User: How does an antibody grip a surface where acids and bases sit right beside greasy side chains? That is the problem at this site on a GIY-YIG nuclease family protein from Alkalimarinus.

Target sequence: MSESSSSSWWVYLILTESELIYTGIAKDTERRFQEHLATYEGRGTKGAKFFRGHKPLNIIYQEAAQNRSEATRRELMIKKLPRDKKWALANMAEPDSTDVITKAQ

Starting antibody Fv: VH: EVQLVESGGGLVQPGGSLRLSCAASGFTIYNKFMHWVRKAPGKGLEWVARILASSSYTRYADSVKGRFTISADTSKNTAYLQMNSLRAEDTAVYYCSRDQYRGGPYLAYWGQGTLVTVSS VL: DIQMTQSPSSLSASVGDRVTITCRASQDIESLLAWYQEKPGKAPKLLIYSADTLQSGVPSRFSGSRSGTDFTLTISSLQPEDFATYYCQQGDITPFTFGQGTKVEIK

Structure prediction before any mutation:
């Protein structure tokens, strides 16, 4: 946990079954993913409207931001990237926890 | 370290069936795309299928669609390729593979392969 | 499906030579392209991803580039361990597809 804040904002990318990449922000990306999935499945309305027609598969990238304003700025920048650059972000991210020597959260 | 170990290859007659296994270690397959790629004698690499075990997502090459089924058992950390209605042209070394991260298109990890021979 | 046309099918070269292999995609795939090395009896090895990015542990004599739908793998100074078959692969959309391969043989 950051000592400067009790909560962190994240910018994230979700791959869909239709092979599109969605960009969003959230304080808890796993909770947000479940909200999107529930919306696709017709079990809730909290997820983004986009997921009514697109099944979310996996969070492929996330980065911490200092606050909501910085997360929003990064979100806008990342949304404008072509698909290959969004994948470049995802491929440069830290490996799964099973692939690393040590990672603190 | 990431390791993938294929098994289940062998000799089978045309029209027969065979199930390949890919035992993974060094990571959990739950939220990873697992792939099968094959190399037939005298031919190049051919991507066959992929699965995301955390969902119902699968994709297949046209050459195997309707005959092959990719699946996963997360409790055994193992992916499978069920091959039905086998043909001579399915003869190949079959590789299990995983991408660099959580669903990218680049196959960074490969098993040693298992040979499937379809012959009368 | 996206067709990947790779050339040449084979080439002969000597240790120390510069080797260039090309691959053309049948449609725009941005930079979603990988290069693999295959040796007999061994699994393929990822060399280059995102068209020009070297995979960890791959020698710097390997490089990749893109011009539109044309992609190039270059080995700046061929070494004995580089005699192998090389494949490109598009990673834009499933089914993923490979070029037919380029066998690099000793002259």
């Amino acid at each position: 946990m950051s000592e400067s804040s009790s909560s962190s904002w994240w910018v994230y990318l979700i791959l869909t079954e239709s092979e599109l990449i969605y960009t969003g922000i959230a304080k808890d990306t796993e909770r947000r993913f479940q909200e999107h999935l529930a919306t696709y499945e017709g079990r809730g309305t909290k997820g983004a409207k986009f997921f009514r027609g697109h099944k979310p598969l996996n969070i492929i990238y996330q980065e911490a931001a200092q606050n909501r304003s910085e997360a929003t700025r990064r979100e806008l920048m990342i949304k404008k990237l072509p698909r290959d650059k969004k994948w470049a972000l995802a491929n440069m991210a830290e490996p799964d926890s099973t692939d690393v020597i040590t990672k603190a959260q | 370290e990431v390791q993938l170990v294929e098994s289940g290859g062998g000799l089978v007659q045309p029209g027969g069936s065979l199930r390949l296994s890919c035992a993974a270690s060094g990571f959990t397959i739950y939220n990873k795309f697992m792939h099968w790629v094959r190399k037939a004698p005298g031919k190049g690499l051919e991507w066959v299928a992929r699965i995301l075990a955390s969902s119902s997502y699968t994709r297949y090459a046209d050459s195997v669609k309707g005959r092959f089924t990719i699946s996963a058992d997360t409790s055994k950390n193992t992916a499978y390729l069920q091959m039905n209605s086998l043909r001579a042209e399915d003869t190949a070394v079959y590789y299990c593979s995983r991408d660099q991260y959580r669903g990218g298109p680049y196959l960074a990890y490969w098993g040693q392969g298992t040979l499937v021979t379809v012959s009368s | 499906d996206i067709q990947m046309t790779q050339s040449p099918s084979s080439l002969s070269a000597s240790v120390g030579d510069r080797v260039t292999i090309t691959c053309r995609a049948s449609q725009d795939i941005e930079s979603l392209l990988a290069w693999y090395q295959e040796k007999p009896g061994k699994a393929p090895k990822l060399l280059i991803y995102s068209a020009d990015t070297l995979q960890s542990g791959v020698p710097s004599r390997f490089s990749g580039s893109r011009s539109g739908t044309d992609f190039t793998l270059t080995i700046s100074s061929l070494q004995p361990e580089d005699f192998a078959t090389y494949y490109c692969q598009q990673g834009d959309i499933t089914p993923f597809t490979f070029g037919q391969g380029t066998k690099v043989e000793i002259k």

Reply: It has to pair charges and polar groups while covering the nonpolar patches. Every structure and binding effect here is a computed prediction, not a measurement. Numbering is sequential along each chain; residues marked VH or VL are the antibody's, and all others the target's.

At the start, VH covers Leu15, Leu57 and Ile60 on the target's strands, and VH Arg50 and VH Arg59 pair with Glu19. VL meets the helix bearing Arg83, Asp84 and Trp87. Each round is compared with the working design, the best so far.

User: The first swap is VL S31K. That serine hydrogen-bonds to Asp84 through backbone and side chain. What does lysine do?

Reply: The predicted effect is neutral, so serine stays. Lysine rests against Asp84 but loses the hydrogen bonds and lies near Lys85, whose like charge may cancel any attraction to the acid.

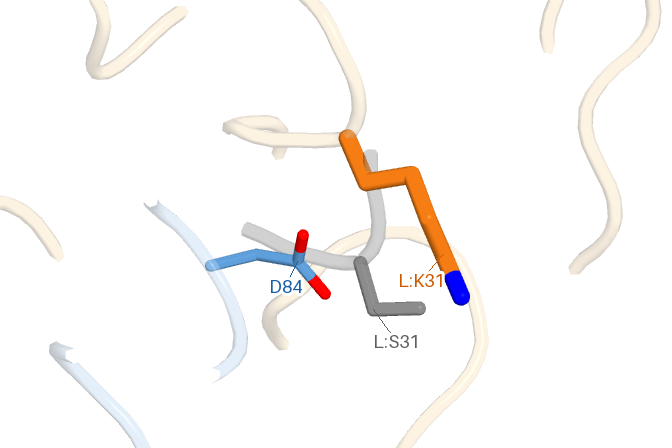
VL S31K beside Asp84, with the old side chain gray, the new one orange and target residues blue. Throughout, dashed lines are the polar contacts of just the one model drawn; the text goes by what most predictions agree on, which may be fewer bonds.

User: What about VL I93D, where the isoleucine just grazes Glu19?

Reply: It comes out behind in the prediction and is dropped. No reliable binding geometry emerges, so repulsion between the new acid and Glu19 is only a plausible explanation.

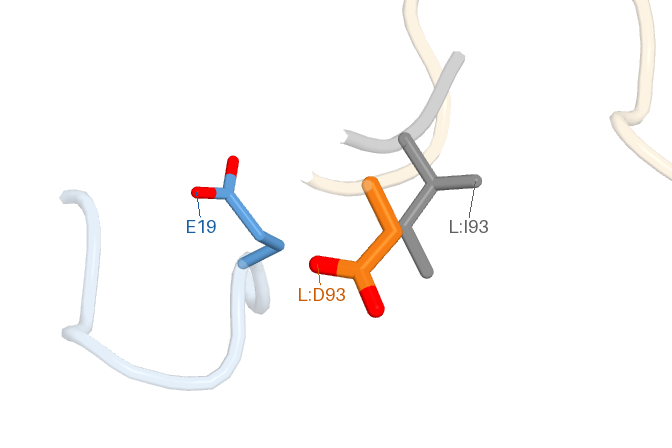
VL I93D near Glu19.

User: VL Asp92 makes a salt bridge and a backbone hydrogen bond with Arg83. How does VL D92Y fare?

Reply: The calculation favors it, and it enters the working design. Tyrosine keeps the backbone bond and lies against Arg83. An aromatic face suits arginine's long, flat-tipped side chain, and may be worth more than a salt bridge competing with water.

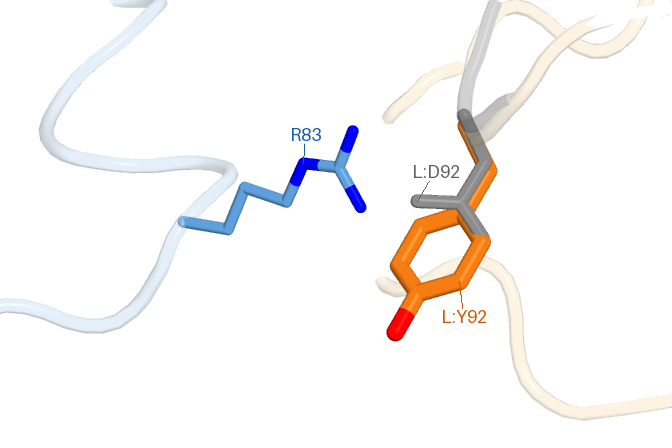
VL D92Y at Arg83.

User: VH Pro105 sits against Trp87. What happens with VH P105E?

Reply: The swap is computed to be unfavorable, and proline remains. Glutamate keeps touching Trp87, hydrogen-bonds to it and forms a salt bridge with Arg83. Those additions apparently fail to replace a compact ring that also restrains the loop.

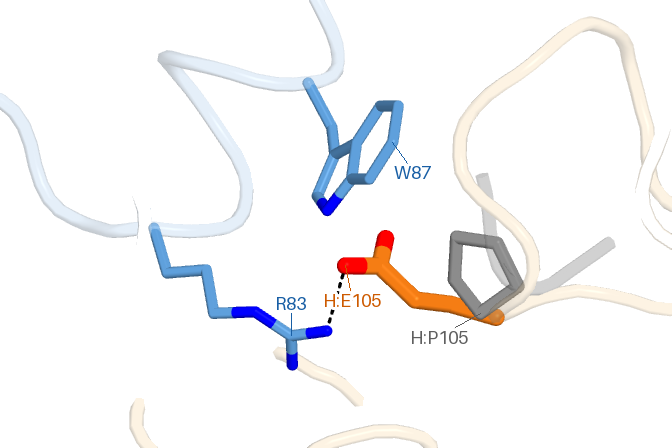
VH P105E with Arg83 and Trp87.

User: Back at the serine that contacts Asp84, what does VL S31Y do?

Reply: The prediction is essentially unchanged, so serine is kept. Tyrosine preserves the backbone bond and packing with Asp84, while VH Tyr101 loses Pro95. With lysine also tolerated, this position seems undemanding.

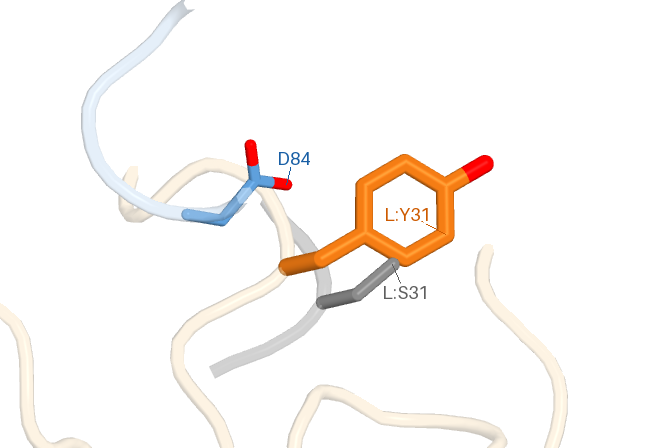
VL S31Y beside Asp84.

User: And VH S55A, at a serine that only brushes Leu57?

Reply: This comes out ahead in the prediction and is carried forward. Alanine packs against Leu57, and its backbone hydrogen-bonds to Lys55. A methyl group probably suits the leucine better than a hydroxyl does. Other contacts change too: VH Arg59 trades its hydrogen bond to the Glu17 backbone for a salt bridge, VH Gly103 bonds to Asn91, and VH Tyr57 loses its bond to Glu19.

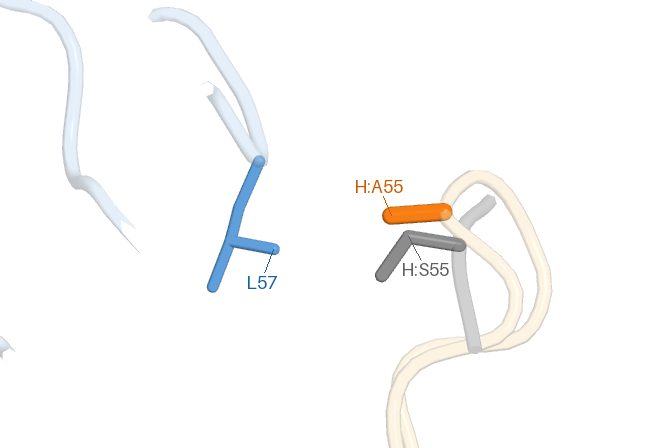
VH S55A next to Leu57.

User: VH Arg102 now leans on Asn91 and bonds to it through the backbone. What follows from VH R102S?

Reply: The predicted effect is positive, so the working design takes serine. It makes only light contact with Asn58, Ile60 and Trp87, but the antibody shifts: VH Tyr101 settles against Asn91 and Pro95, and VL Thr94 adds a backbone bond to Glu19. Removing bulk may let the neighbors seat better.

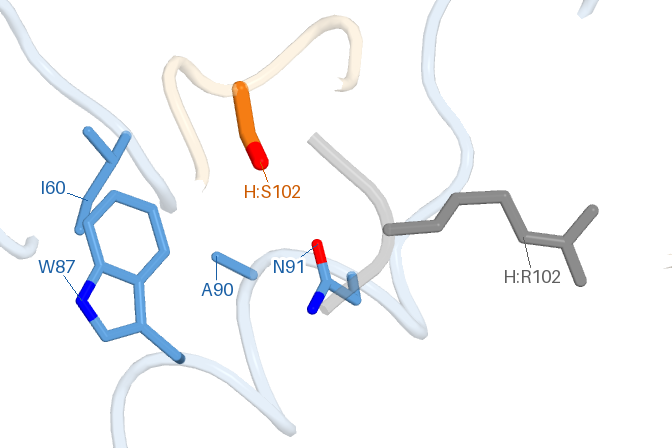
VH R102S near Ile60, Trp87, Ala90 and Asn91, with the old binder laid onto the new pose.

User: This round combines VH F33M, Q100R and Y101T. VH Phe33 contacts Leu15, VH Gln100 has no stable partner, and VH Tyr101 touches Pro95 and Asn91, bonding to the latter's backbone. What is the result?

Reply: The set is favored by the calculation and adopted whole. In a shifted pose, VH Arg100 hydrogen-bonds to both backbone and side chain of Asn91, VH Thr101 contacts Ala90, Asn91 and Glu94, and VH Met33 merely skims Leu15. Closer engagement of Asn91 could explain the gain, but no single swap can be credited.

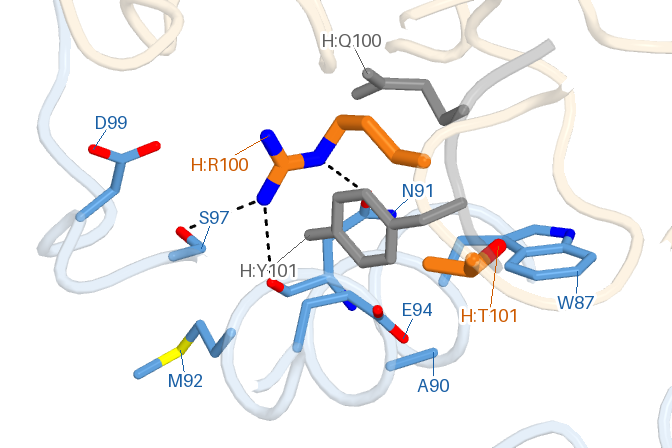
VH Y101T and Q100R near Ala90, Asn91 and Glu94.

User: VH Gly103 lies loosely by Leu15, Asn58 and Trp87. What does VH G103S change?

Reply: The computed effect is negligible, and the swap is not kept. Serine hydrogen-bonds to Asn58, but VH Ser102 loses its backbone bond there and VH Thr101 leaves Ala90 and Glu94. It looks like an even trade.

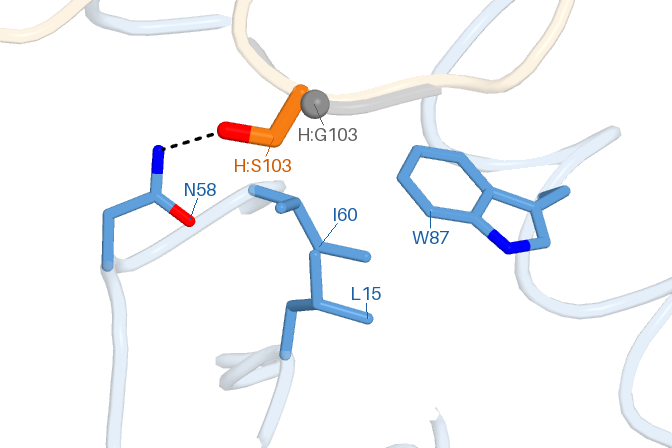
VH G103S among Leu15, Asn58, Ile60 and Trp87.

User: Take VH R50H with VL E30H and S31H. VH Arg50 pairs with Glu19, VL Glu30 bonds to the backbone of Arg83 and Asp84 despite the nearby acid, and VL Ser31 bonds to Asp84. How do histidines do?

Reply: They come out far behind in the prediction, with no dependable pose, and are discarded. Histidine is shorter than arginine and mostly uncharged, so it probably cannot replace the salt bridge. Since VL Ser31 tolerated other swaps, the other positions are likelier suspects, though that is unproven.

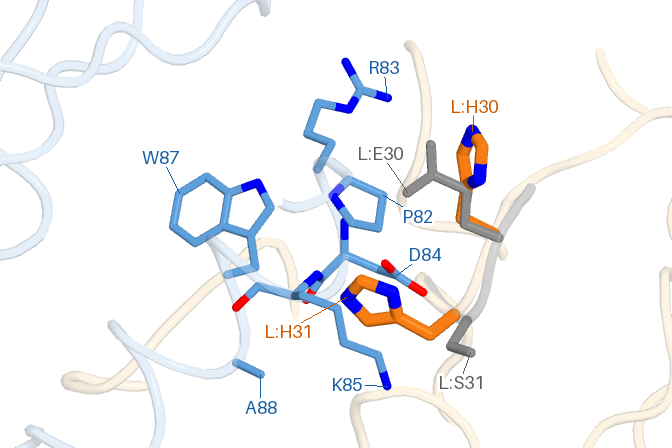
VL S31H and E30H near Arg83 and Asp84, with the variant laid onto the earlier design's pose.

User: VL Thr53 has no lasting contact with the target. What about VL T53I?

Reply: The calculation finds it about level, so threonine stays. Isoleucine reaches Met92, and VH Arg100 adds packing on Asn91. The nonpolar match is sensible, but perhaps too peripheral to matter.

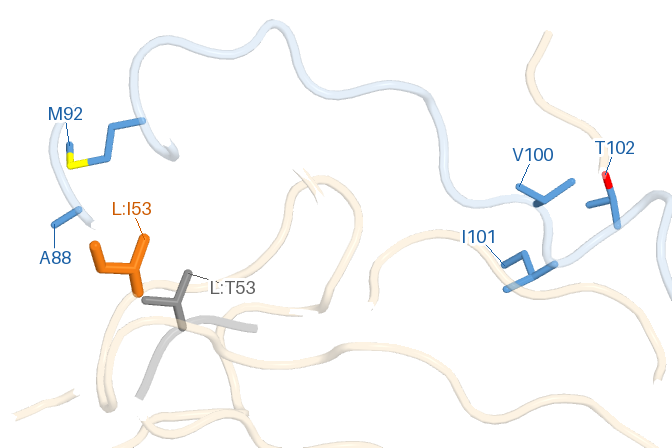
VL T53I near Met92.

User: Consider VH L52W, R59H and R100G together. VH Leu52 rests on Leu57 and Asn58, VH Arg59 now just brushes Glu17, and VH Arg100 bonds to Asn91. What is predicted?

Reply: The predicted effect is strongly negative, and none is retained. The complex has no trustworthy pose. Tryptophan may not fit where leucine did, and glycine has no side chain to offer Asn91, but their shares cannot be separated.

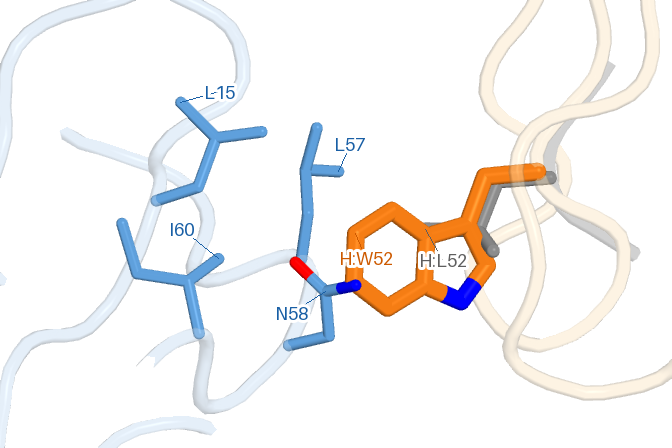
VH L52W near Leu57 and Asn58, with the variant laid onto the earlier design's pose.

User: How about VH R59K and G104L with VL T94Y? VH Arg59 grazes Glu17, VH Gly104 grazes Trp87, and VL Thr94 bonds to Glu19 through backbone and side chain.

Reply: This combination is heavily disfavored by the calculation and set aside. The pose moves. VH Leu104 does contact Trp87, but VH Lys59 finds no stable partner, VL Tyr94 hardly reaches Glu19, and VH Arg100 loses its side-chain bond to Asn91. The added bulk may disrupt polar contacts that need exact spacing.

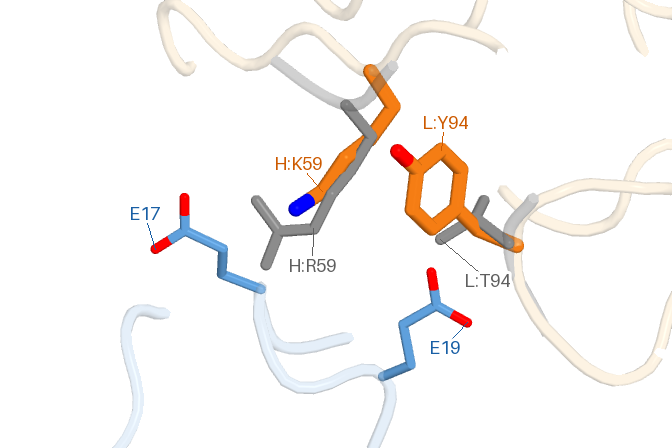
VL T94Y and VH R59K near Glu17 and Glu19.

User: Returning to the proline against Trp87, what does VH P105Y do?

Reply: It comes out behind in the prediction, so proline stays. Tyrosine also packs on Trp87, but the antibody shifts. VH Arg98 gains a salt bridge with Asp96, while VL Thr94 loses a bond to Glu19 and VH Thr101 loses Ala90 and Glu94. Together with the glutamate result, this suggests that proline's size or stiffness matters.

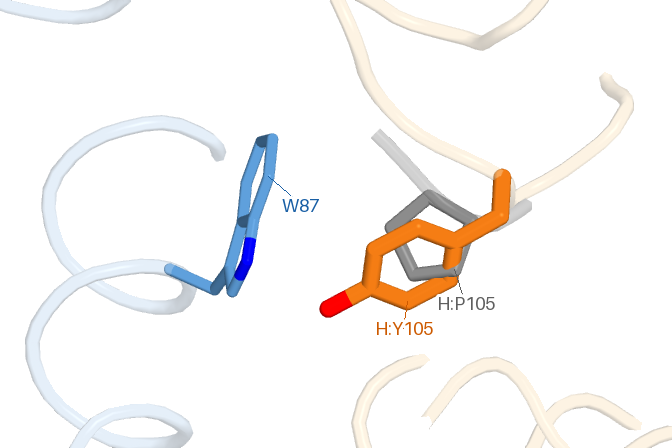
VH P105Y against Trp87.

User: VL Leu32 contacts Asp84 and Trp87. What is the effect of VL L32R?

Reply: It is computed to be unfavorable, and leucine is retained. Arginine keeps Trp87 but loses Asp84 instead of pairing with it. In the altered pose, VH Lys32 and VH Arg98 form salt bridges with Asp96, but VH Arg100 and VH Thr101 loosen their hold on Asn91. A compact nonpolar residue seems to fit better.

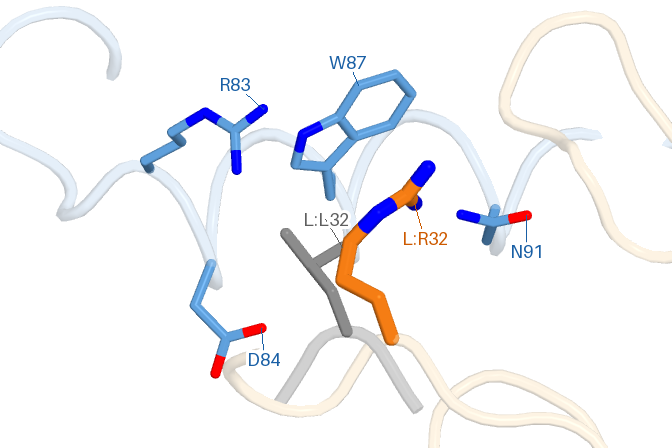
VL L32R among Arg83, Asp84, Trp87 and Asn91.

User: Now take VH K32Y, G103S and A108L with VL F96L. Of the old residues, only VH Gly103 touches the target consistently, brushing Leu15, Asn58 and Trp87. How does this round go?

Reply: The group comes out ahead in the prediction and joins the working design. VH Leu108 and VH Arg100 now pack on Pro95, while VH Ser102 and VH Ser103 hydrogen-bond to Asn58. VH Tyr32 and VL Leu96 make no regular contact. VH G103S was neutral alone, so the gain seems to need at least one companion. Covering the nonpolar Pro95 ring is a plausible contribution, though not isolated.

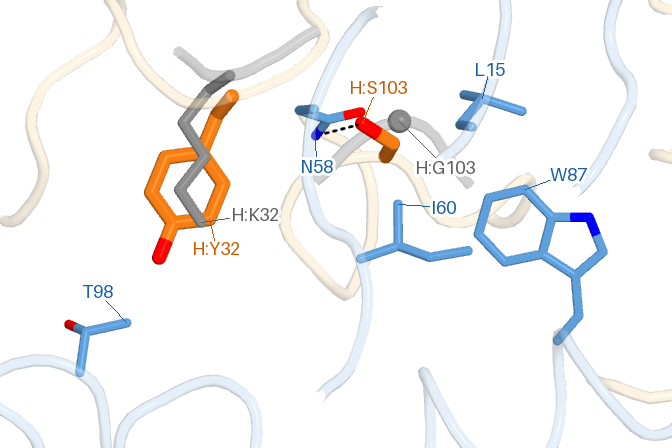
VH G103S and K32Y, with Leu15, Asn58, Ile60, Trp87 and Thr98.

User: What about VH L52G, S54A and A55M with VL Y92F? VH Leu52 and VH Ala55 pack on Leu57, VH Ser54 skims it, and VL Tyr92 lies against Arg83.

Reply: The calculation strongly disfavors them, and all are dropped. No credible pose remains to inspect. Glycine would uncover Leu57 and methionine might crowd it, which seems more disruptive than losing tyrosine's hydroxyl, but the swaps are only assessed together.

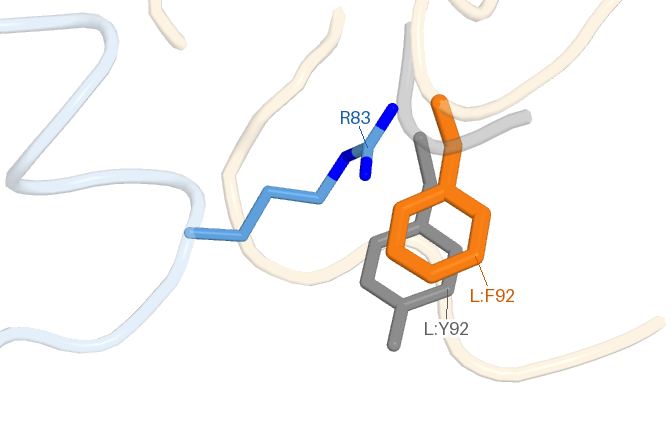
VL Y92F at Arg83.

User: VH Met33 lightly touches Leu15. What does VH M33D do?

Reply: The predicted effect is negative, so methionine stays. Aspartate has no stable target contact, and although VH Arg59 gains a salt bridge with Glu17, VH Arg50 loses its own with Glu19. An acid probably suits this leucine patch poorly and may divert the nearby arginine.

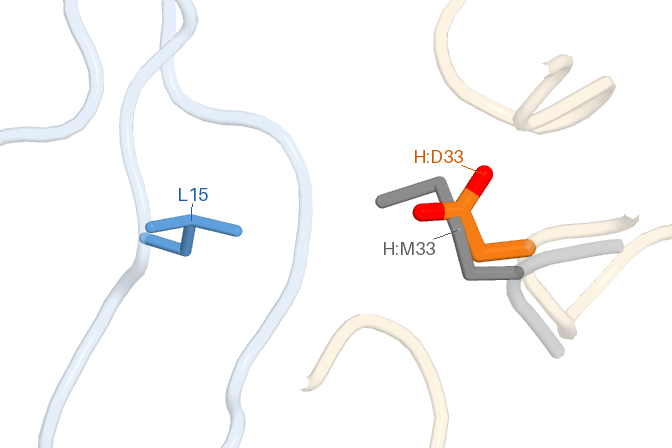
VH M33D near Leu15.

User: Which design is best overall, and what does this target want?

Reply: The best carries VH K32Y, F33M, S55A, Q100R, Y101T, R102S, G103S and A108L, with VL D92Y and F96L. It comes out far ahead of the start in the prediction, with a confidently modelled interface.

Final sequences: VH: EVQLVESGGGLVQPGGSLRLSCAASGFTIYNYMMHWVRKAPGKGLEWVARILASASYTRYADSVKGRFTISADTSKNTAYLQMNSLRAEDTAVYYCSRDRTSSGPYLLYWGQGTLVTVSS VL: DIQMTQSPSSLSASVGDRVTITCRASQDIESLLAWYQEKPGKAPKLLIYSADTLQSGVPSRFSGSRSGTDFTLTISSLQPEDFATYYCQQGYITPLTFGQGTKVEIK

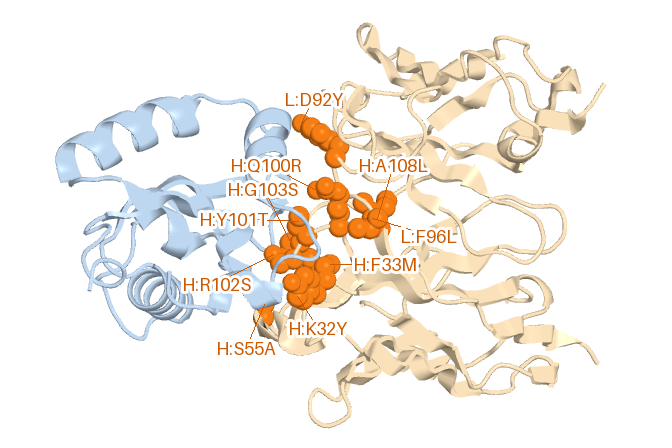
The final complex, target pale blue and binder pale orange, with side chains that differ from the start as orange spheres.

The predictions favor well-fitted packing: aromatic VL Tyr92 on Arg83, compact VH Pro105 and VL Leu32 on Trp87, and small VH Ala55 beside VH Leu52 and VH Tyr57 on Leu57. VH Leu108 covers Pro95, and VH Tyr109 bonds to Asp96.

Among polar contacts, they favor keeping positive VH Arg50 and small VL Thr94 at Glu19, VL Glu30 at the Arg83 and Asp84 backbone, VH Arg100 at Asn91, and the small hydroxyls of VH Ser102 and VH Ser103 at Asn58. Much of that support comes from grouped swaps, so individual roles are less certain. VL Ser31 and VL Thr53 leave room for variation.

The predictions argue against acids in place of VH Met33 or VL Ile93, larger or charged replacements for VH Pro105 or VL Leu32, and adding salt bridges at the expense of the existing fit.